Interviewer: What is the target?

Designer: Regulatory protein RecX from Bdellovibrionales. The sequence may cover just one domain.

Interviewer: The target sequence is: MSIKKRVMDYLAKRDHSEKELKLKLSRLRSWENKKQPLYSKEEIEAVLLWAKTNKWLVAETALAERWSQALDRKKKGIHFINAYLNQKGLPPVKKNEDVELEKAIELLKRKIGQRSVDLSLKIKLKRFLLSRGFDSNTIKKAVSTLT

The starting minibinder, 65 residues long, is: MEREDDRKAIYLLLYLLFMLLTIDDDDDDDDDDEDAAEFFFLLFSNGDNDASFDYMLEFVEELLQ

The two are predicted to dock like this:
């Protein structure tokens, strides 16, 4: 299969970052010899330049914003979001403090349920928000709403 | 050289993170554990990224308070 057709097949399913495409193409192996890459480094670089030049790739900032919005809906904190974007080879997004606080408070309400909030639970809740990628200021503000 | 020291620091942070997650064992919400593990592996895979490393350091500092 031609490398261009394979790239277009990937993009027909969803948008990809340039780094995602590079990794997917680099991992493909020949059916006849699974130790041999299917495409050379030069072929991969050429097809990515072709896709970029012909505007088949979504702008990196637009793609980063789309991913950020999806991760916001999953209640991920800004540090999770920007680590995820970096793994995809995309630029970080700016923190919206109000959205961060809203996400954190919603997570705390779900986590607490009907329990009374004492000091022991507050410590566990701070650790919980840390594990979801929220920064210290957002965690402090969110937990303070419980008193 | 420098990687050996960085690996030791990352290993310690990973160990402390796992201890933190296991301390919250009275919570039976398995989705929360999977989300924490996802973030942990995301930070680990970005070990050469300064922002991810700085967040891990803040994580450890918050635990030590």
């Amino acid at each position: 299969m031609s490398i261009k057709k394979r790239v277009m097949d990937y993009l027909a399913k969803r948008d990809h970052s340039e780094k995602e495409l590079k990794l997917k193409l680099s991992r493909l192996r020949s059916w006849e010899n699974k130790k041999q890459p299917l495409y050379s480094k030069e072929e991969i670089e050429a097809v990515l330049l072709w896709a970029k030049t012909n505007k088949w790739l979504v702008a990196e900032t637009a793609l980063a914003e789309r991913w950020s919005q999806a991760l916001d809906r999953k209640k991920k904190g800004i540090h999770f979001i920007n680590a995820y974007l970096n793994q995809k080879g995309l630029p970080p997004v700016k923190k919206n403090e109000d959205v961060e606080l809203e996400k954190a408070i919603e997570l705390l309400k779900r986590k607490i349920g009907q329990r009374s909030v004492d000091l022991s639970l507050k410590i566990k809740l701070k650790r919980f928000l840390l594990s979801r990628g929220f920064d210290s200021n957002t965690i402090k503000k969110a937990v303070s709403t419980l008193t | 050289m420098e990687r050996e020291d960085d690996r030791k620091a990352i290993y310690l942070l990973l160990y402390l993170l796992f201890m933190l997650l296991t301390i919250d064992d009275d919570d039976d919400d398995d989705d929360d554990d999977e989300d924490a593990a996802e973030f942990f592996f995301l930070l680990f895979s970005n070990g050469d990224n300064d922002a991810s490393f700085d967040y891990m350091l803040e994580f450890v500092e918050e635990l030590l308070q």

Where is the site?

Designer: On a mostly helical surface, where the target's Lys76, Lys111 and Arg132 lie near its His79, Phe80, Phe128 and Leu130. Every structure and outcome here is computed rather than measured. Changes are always in the binder, the residues they touch are the target's, and the reference is the best design so far.

Interviewer: The first trial makes Asp24→Trp, Asp32→Glu and Tyr55→Gln. Asp24 grazes Lys124, Asp32 forms salt bridges with Lys111 and Arg132, and Tyr55 rests on His79 and hydrogen-bonds to the backbone of Leu130 and Phe134. Does this sacrifice binding strength?

Designer: Yes, predicted strength drops, and no reliable pose emerges. Glutamine may not reach where tyrosine does, though any of the changes could be responsible.

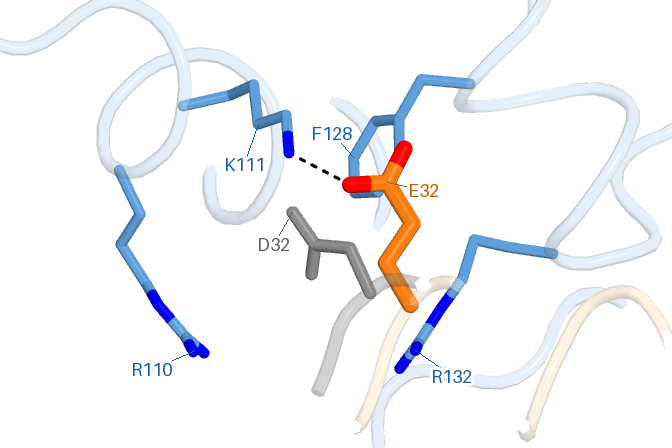
Asp32→Glu near Lys111, Phe128 and Arg132, with the old side chain gray, the new one orange and target residues blue. Each close-up shows one of several predicted models, with close polar atoms joined by dashes; a bond that most other predictions lack is treated as absent in the text.

Interviewer: Are Leu20→Val, Phe39→Ala and Glu62→Gln an upgrade? Leu20 has no lasting contact, Phe39 in the second helix nestles against His79, Phe80, Ser131 and Gly133, and Glu62 touches Leu130.

Designer: No, a predicted downgrade, with uncertain placement. Removing the Phe39 ring plausibly leaves a hollow.

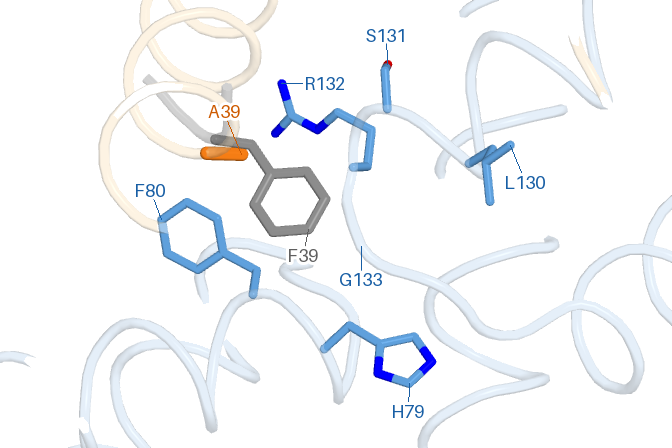
Phe39→Ala near His79, Phe80, Ser131 and Gly133.

Interviewer: Evaluate Asp24→Phe, Phe44→Ala and Glu62→Phe. Asp24 skims Lys124, Phe44 has no regular partner, and Glu62 meets Leu130 from the third helix.

Designer: This probably outperforms the reference, and replaces it. Phe62 lies against Lys126, Arg127 and Leu130, and the binder's Asp27 gains a salt bridge to Arg115. A ring may suit those carbon-rich side chains better than a carboxylate, but its contribution isn't isolated.

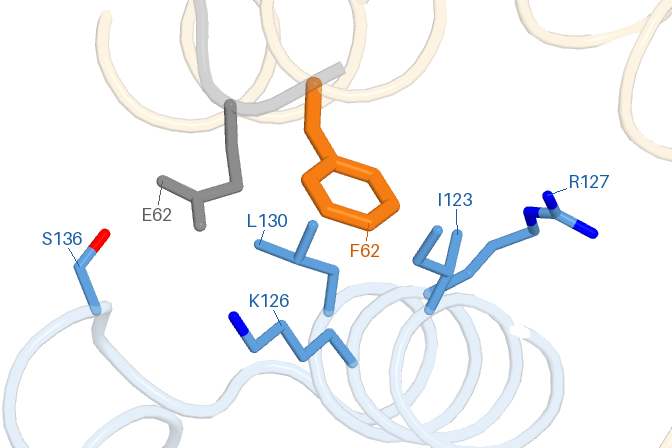
Glu62→Phe near Lys126, Arg127 and Leu130.

Interviewer: Are Asp32→Leu, Asp35→Asn and Glu38→Asp likely to strengthen binding? Asp32 pairs with Arg132, and the other two with Lys76.

Designer: No, they probably weaken it, and the pose becomes doubtful. Neutralizing two acids and shortening another likely undermines those salt bridges.

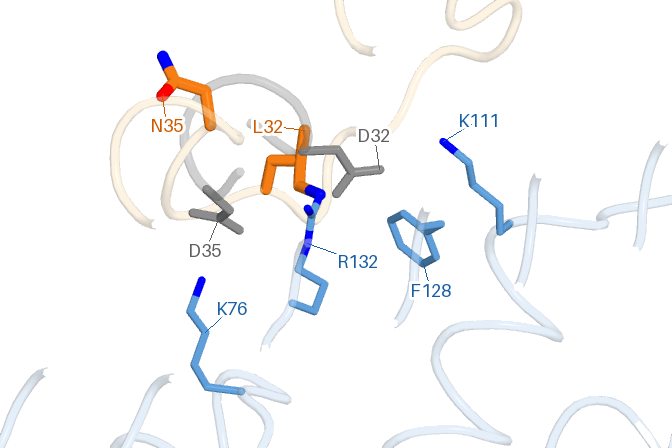
Asp32→Leu and Asp35→Asn near Lys76, Lys111 and Arg132.

Interviewer: Asp28 pairs with Lys111, Ser45 hydrogen-bonds to Gln87, and Phe62 covers Lys126, Arg127 and Leu130. Do Asp28→Asn, Ser45→Arg and Phe62→His sacrifice strength?

Designer: No, predicted strength is about the same, and the reference stays. Asn28 hydrogen-bonds to Lys111, Arg45 only brushes Gln87, and His62 keeps Lys126 and Leu130. These positions seem fairly tolerant.

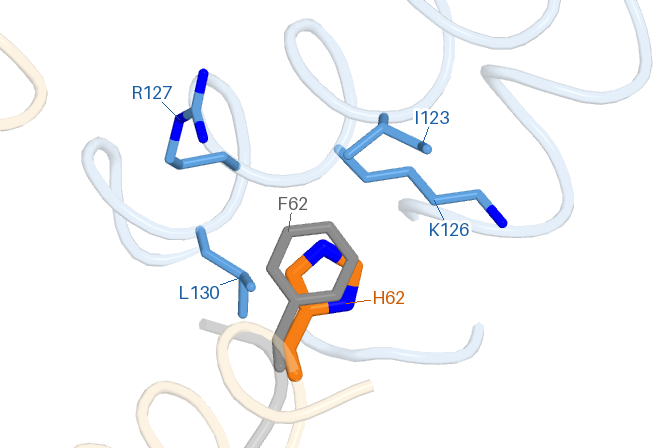
Phe62→His near Lys126, Arg127 and Leu130.

Interviewer: Are Glu38→Gly, Phe39→Leu and Glu58→Met an upgrade? Glu38 engages Lys76 and Phe80, Phe39 sits by His79 and Phe80, and Glu58 hydrogen-bonds to Ser136.

Designer: No, a computed downgrade without a dependable pose. Glycine forfeits a salt bridge and may loosen the helix, while leucine lacks a flat aromatic face.

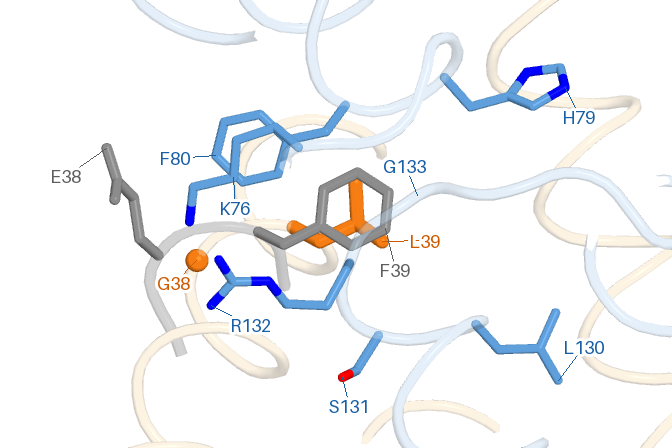
Phe39→Leu and Glu38→Gly near Lys76, His79 and Phe80.

Interviewer: Evaluate Asp35→Phe, Tyr55→Trp and Glu58→Ala. Asp35 pairs with Lys76, Tyr55 bonds to the target's backbone, and Glu58 to Ser136.

Designer: This probably underperforms the reference by a wide margin, and its placement is unclear. Tryptophan is bulkier and lacks tyrosine's hydroxyl, but the two lost acids could matter too.

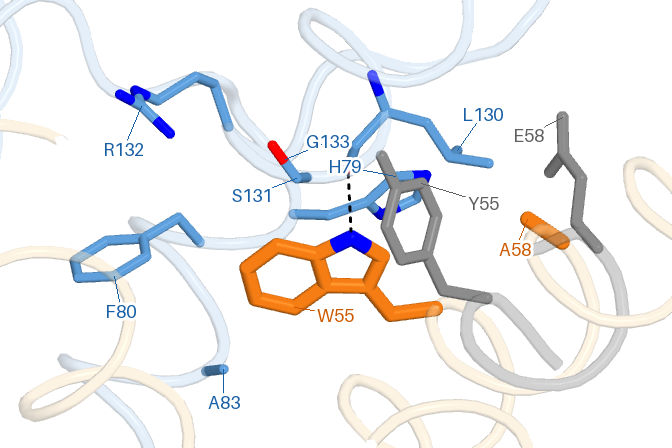
Tyr55→Trp and Glu58→Ala near His79, Leu130 and Gly133.

Interviewer: Ala36 lightly touches Ser131 and Arg132, and Asn49, in a loop, grazes Asn86. Are Ala36→Trp and Asn49→Gln likely to strengthen binding?

Designer: No, they probably weaken it. With no trustworthy pose, I can only suspect that tryptophan crowds a tight gap.

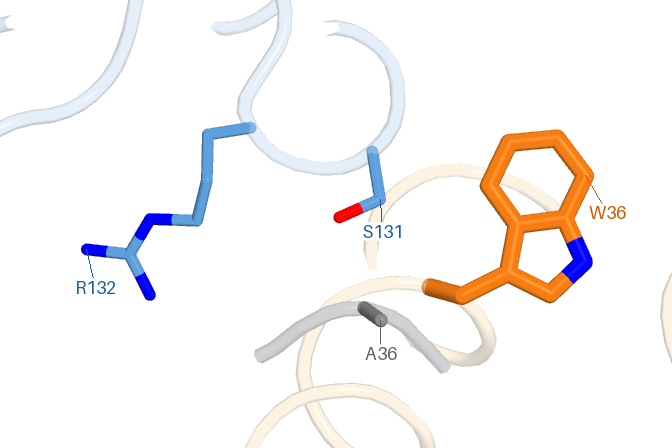
Ala36→Trp near Ser131 and Arg132.

Interviewer: Do Ala36→Lys, Glu38→Ala and Phe39→Tyr sacrifice strength? Ala36 borders Arg132, Glu38 pairs with Lys76, and Phe39 leans on His79 and Phe80.

Designer: Yes, heavily in the prediction, and the pose is unresolved. Adding positive charge and removing an acid likely suits this basic surface poorly, and the extra hydroxyl may not fit.

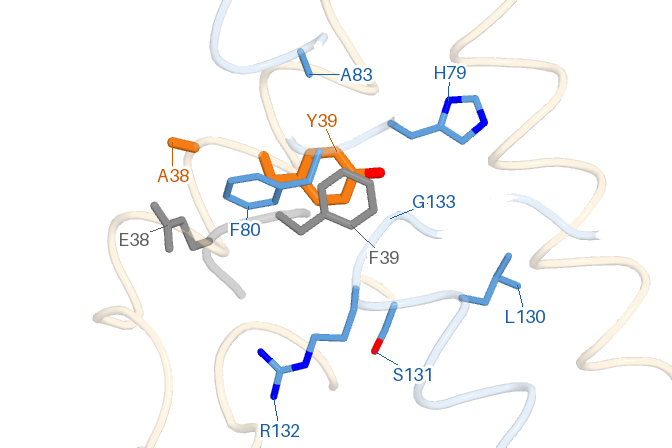
Phe39→Tyr and Glu38→Ala near His79, Phe80 and Arg132.

Interviewer: Are Asp32→Glu, Ala36→Gln and Leu63→Val an upgrade? Asp32 contacts Phe128 and Arg132, Ala36 skims Ser131, and Leu63 rests on Arg127.

Designer: No, a predicted downgrade, with no settled pose. Glutamate keeps the charge, so length may matter at 32, or space at 36.

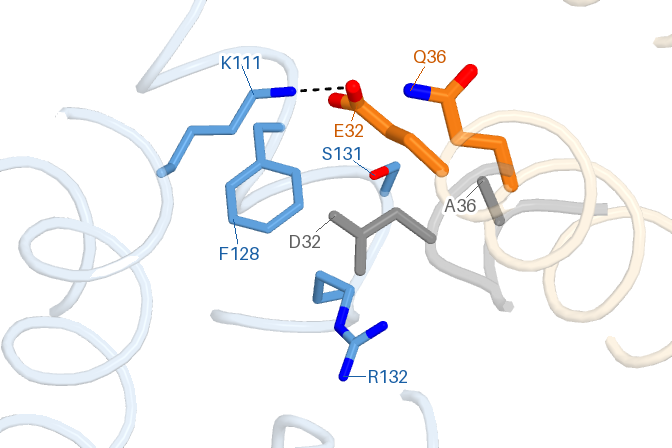
Asp32→Glu and Ala36→Gln near Phe128, Ser131 and Arg132.

Interviewer: Evaluate Asp28→Tyr and Phe59→Ala. Asp28 reaches Lys111 from a loop, and Phe59 lies on Leu130 and Ser131.

Designer: This probably outperforms the reference by a lot, and takes its place. Tyr28 settles on Phe128 and hydrogen-bonds to Ser131. Ala59 still touches Leu130, and the binder's Phe62 gains Ser136 and Lys140. Tyrosine may anchor the loop while alanine lets the third helix reseat, though I can't divide the credit.

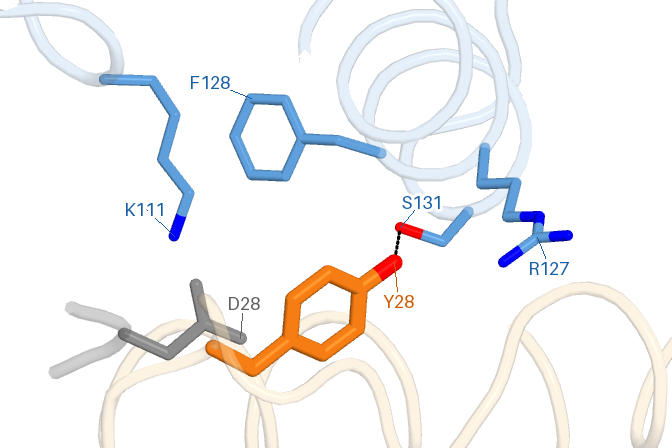
Asp28→Tyr near Lys111, Phe128 and Ser131.

Interviewer: Met1, Met19 and Ile23 have no persistent target contact. Are Met1→Ser, Met19→Val and Ile23→Thr likely to strengthen binding?

Designer: Yes, likely, and this becomes the reference. The new residues make no steady contact either. The binder's Thr22 now meets Leu130, but the contacts don't explain how these changes help.

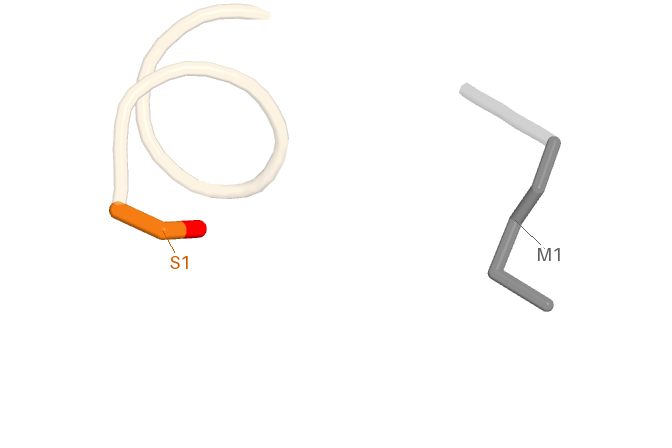
Met1→Ser, with the old binder laid onto the new pose and no target residue close enough to draw.

Interviewer: Do Leu21→Tyr, Ser45→Gln and Tyr55→Glu sacrifice strength? Leu21 grazes Arg127, Ser45 bonds to Gln87, and Tyr55 spans His79, Leu130, Gly133 and Phe134.

Designer: Yes, a large predicted loss. Tyr21 lies on Arg127 and Gln45 keeps the Gln87 bond, but Glu55 holds only His79. Losing tyrosine's backbone hydrogen bonds and wider packing is the likely cost.

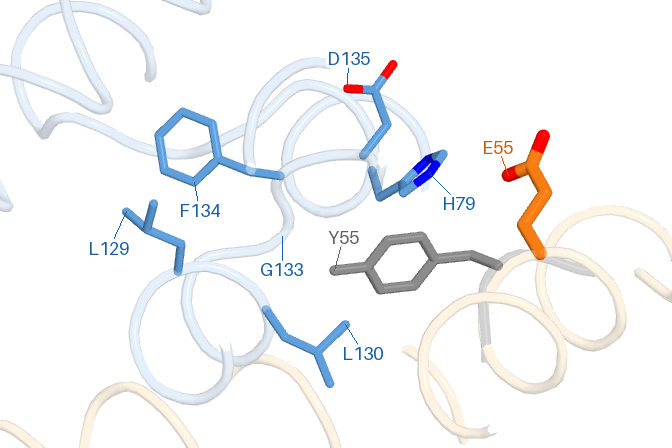
Tyr55→Glu near His79, Leu130, Gly133 and Phe134.

Interviewer: Are Thr22→Leu, Leu42→Tyr and Tyr55→His an upgrade? Thr22 touches Leu130, Leu42 fits against Phe80, Tyr84 and Gln87, and Tyr55 links His79 to the backbone around Phe134.

Designer: No, a steep predicted downgrade with no convincing pose. Histidine may be too short for those backbone bonds, and the two larger residues may crowd the interface.

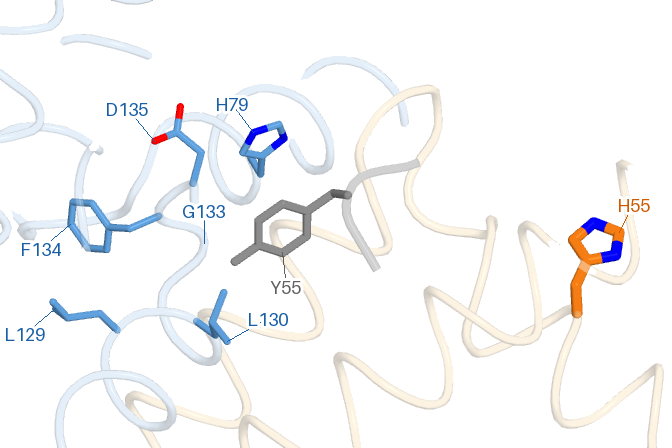
Tyr55→His near His79, Leu130 and Phe134, with the variant laid onto the earlier design's pose.

Interviewer: Evaluate Phe24→His, Asp27→Glu and Tyr55→Glu. Phe24 has no stable partner, Asp27 holds Lys111 and Arg115, and Tyr55 bonds to Leu130 and Phe134.

Designer: This probably falls far below the reference. Glu27 keeps its partners and adds Leu121 and Lys124, while His24 stays unengaged. Glu55 again retains only His79, which points to the missing tyrosine.

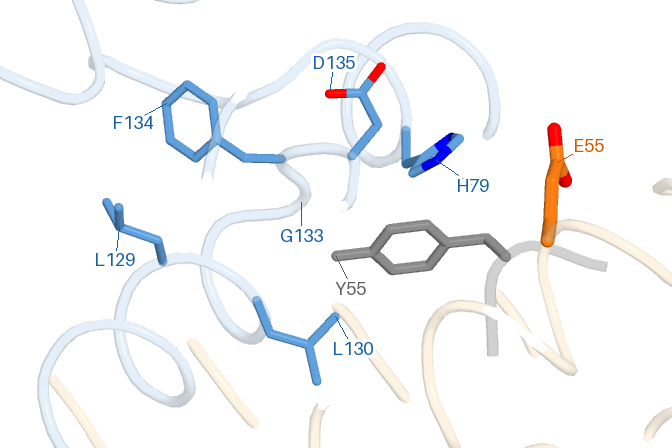
Tyr55→Glu beside His79, Leu130 and Phe134.

Interviewer: Are Tyr28→Glu and Tyr55→Thr likely to strengthen binding? Tyr28 engages Phe128 and Ser131, and Tyr55 the patch from His79 to Phe134.

Designer: No, they probably weaken it greatly. Glu28 finds no steady partner, Thr55 touches only His79, and the binder's Asp27 lets go of Lys111 and Arg115. Both rings apparently provide packing that these polar side chains cannot.

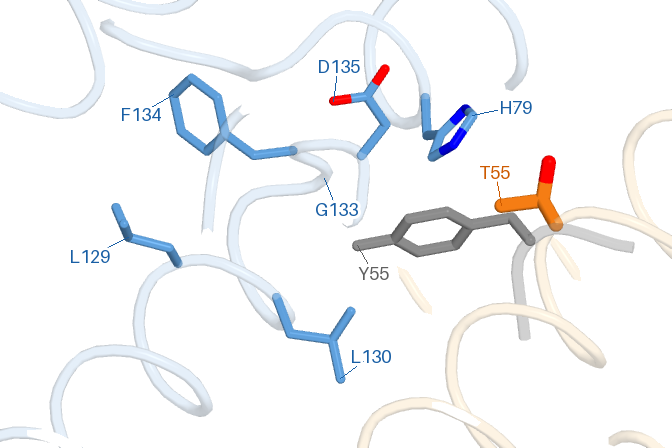
Tyr55→Thr near His79, Leu130, Gly133 and Phe134.

Interviewer: Which design is best overall?

Designer: The one carrying Met1→Ser, Met19→Val, Ile23→Thr, Asp24→Phe, Asp28→Tyr, Phe44→Ala, Phe59→Ala and Glu62→Phe. It is predicted to be far better than the start, with a confidently modelled interface.

Its sequence is: SEREDDRKAIYLLLYLLFVLLTTFDDDYDDDDDEDAAEFFFLLASNGDNDASFDYMLEAVEFLLQ

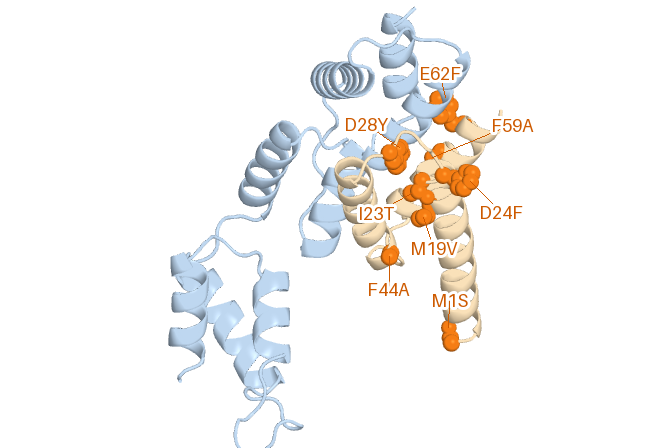
The whole final complex, target pale blue and binder pale orange, with side chains that differ from the start as orange spheres.

Interviewer: What does this target want from a binder?

Designer: The predictions favor aromatic anchors bordered by acids. On the binder, that means Tyr55 bonding to the backbone of Leu130 and Phe134, Phe39 and Leu42 against Phe80, Tyr28 on Phe128, and a ring at 62 by Lys126. Acids at 27, 32, 35 and 38 meet the target's Arg115, Lys111, Arg132 and Lys76, and alanine suits binder positions 36 and 59.

They argue against replacing Tyr55 or Phe39, even with another aromatic, enlarging Ala36, or stripping the second helix's acids. Since changes always come in groups, each preference remains an inference.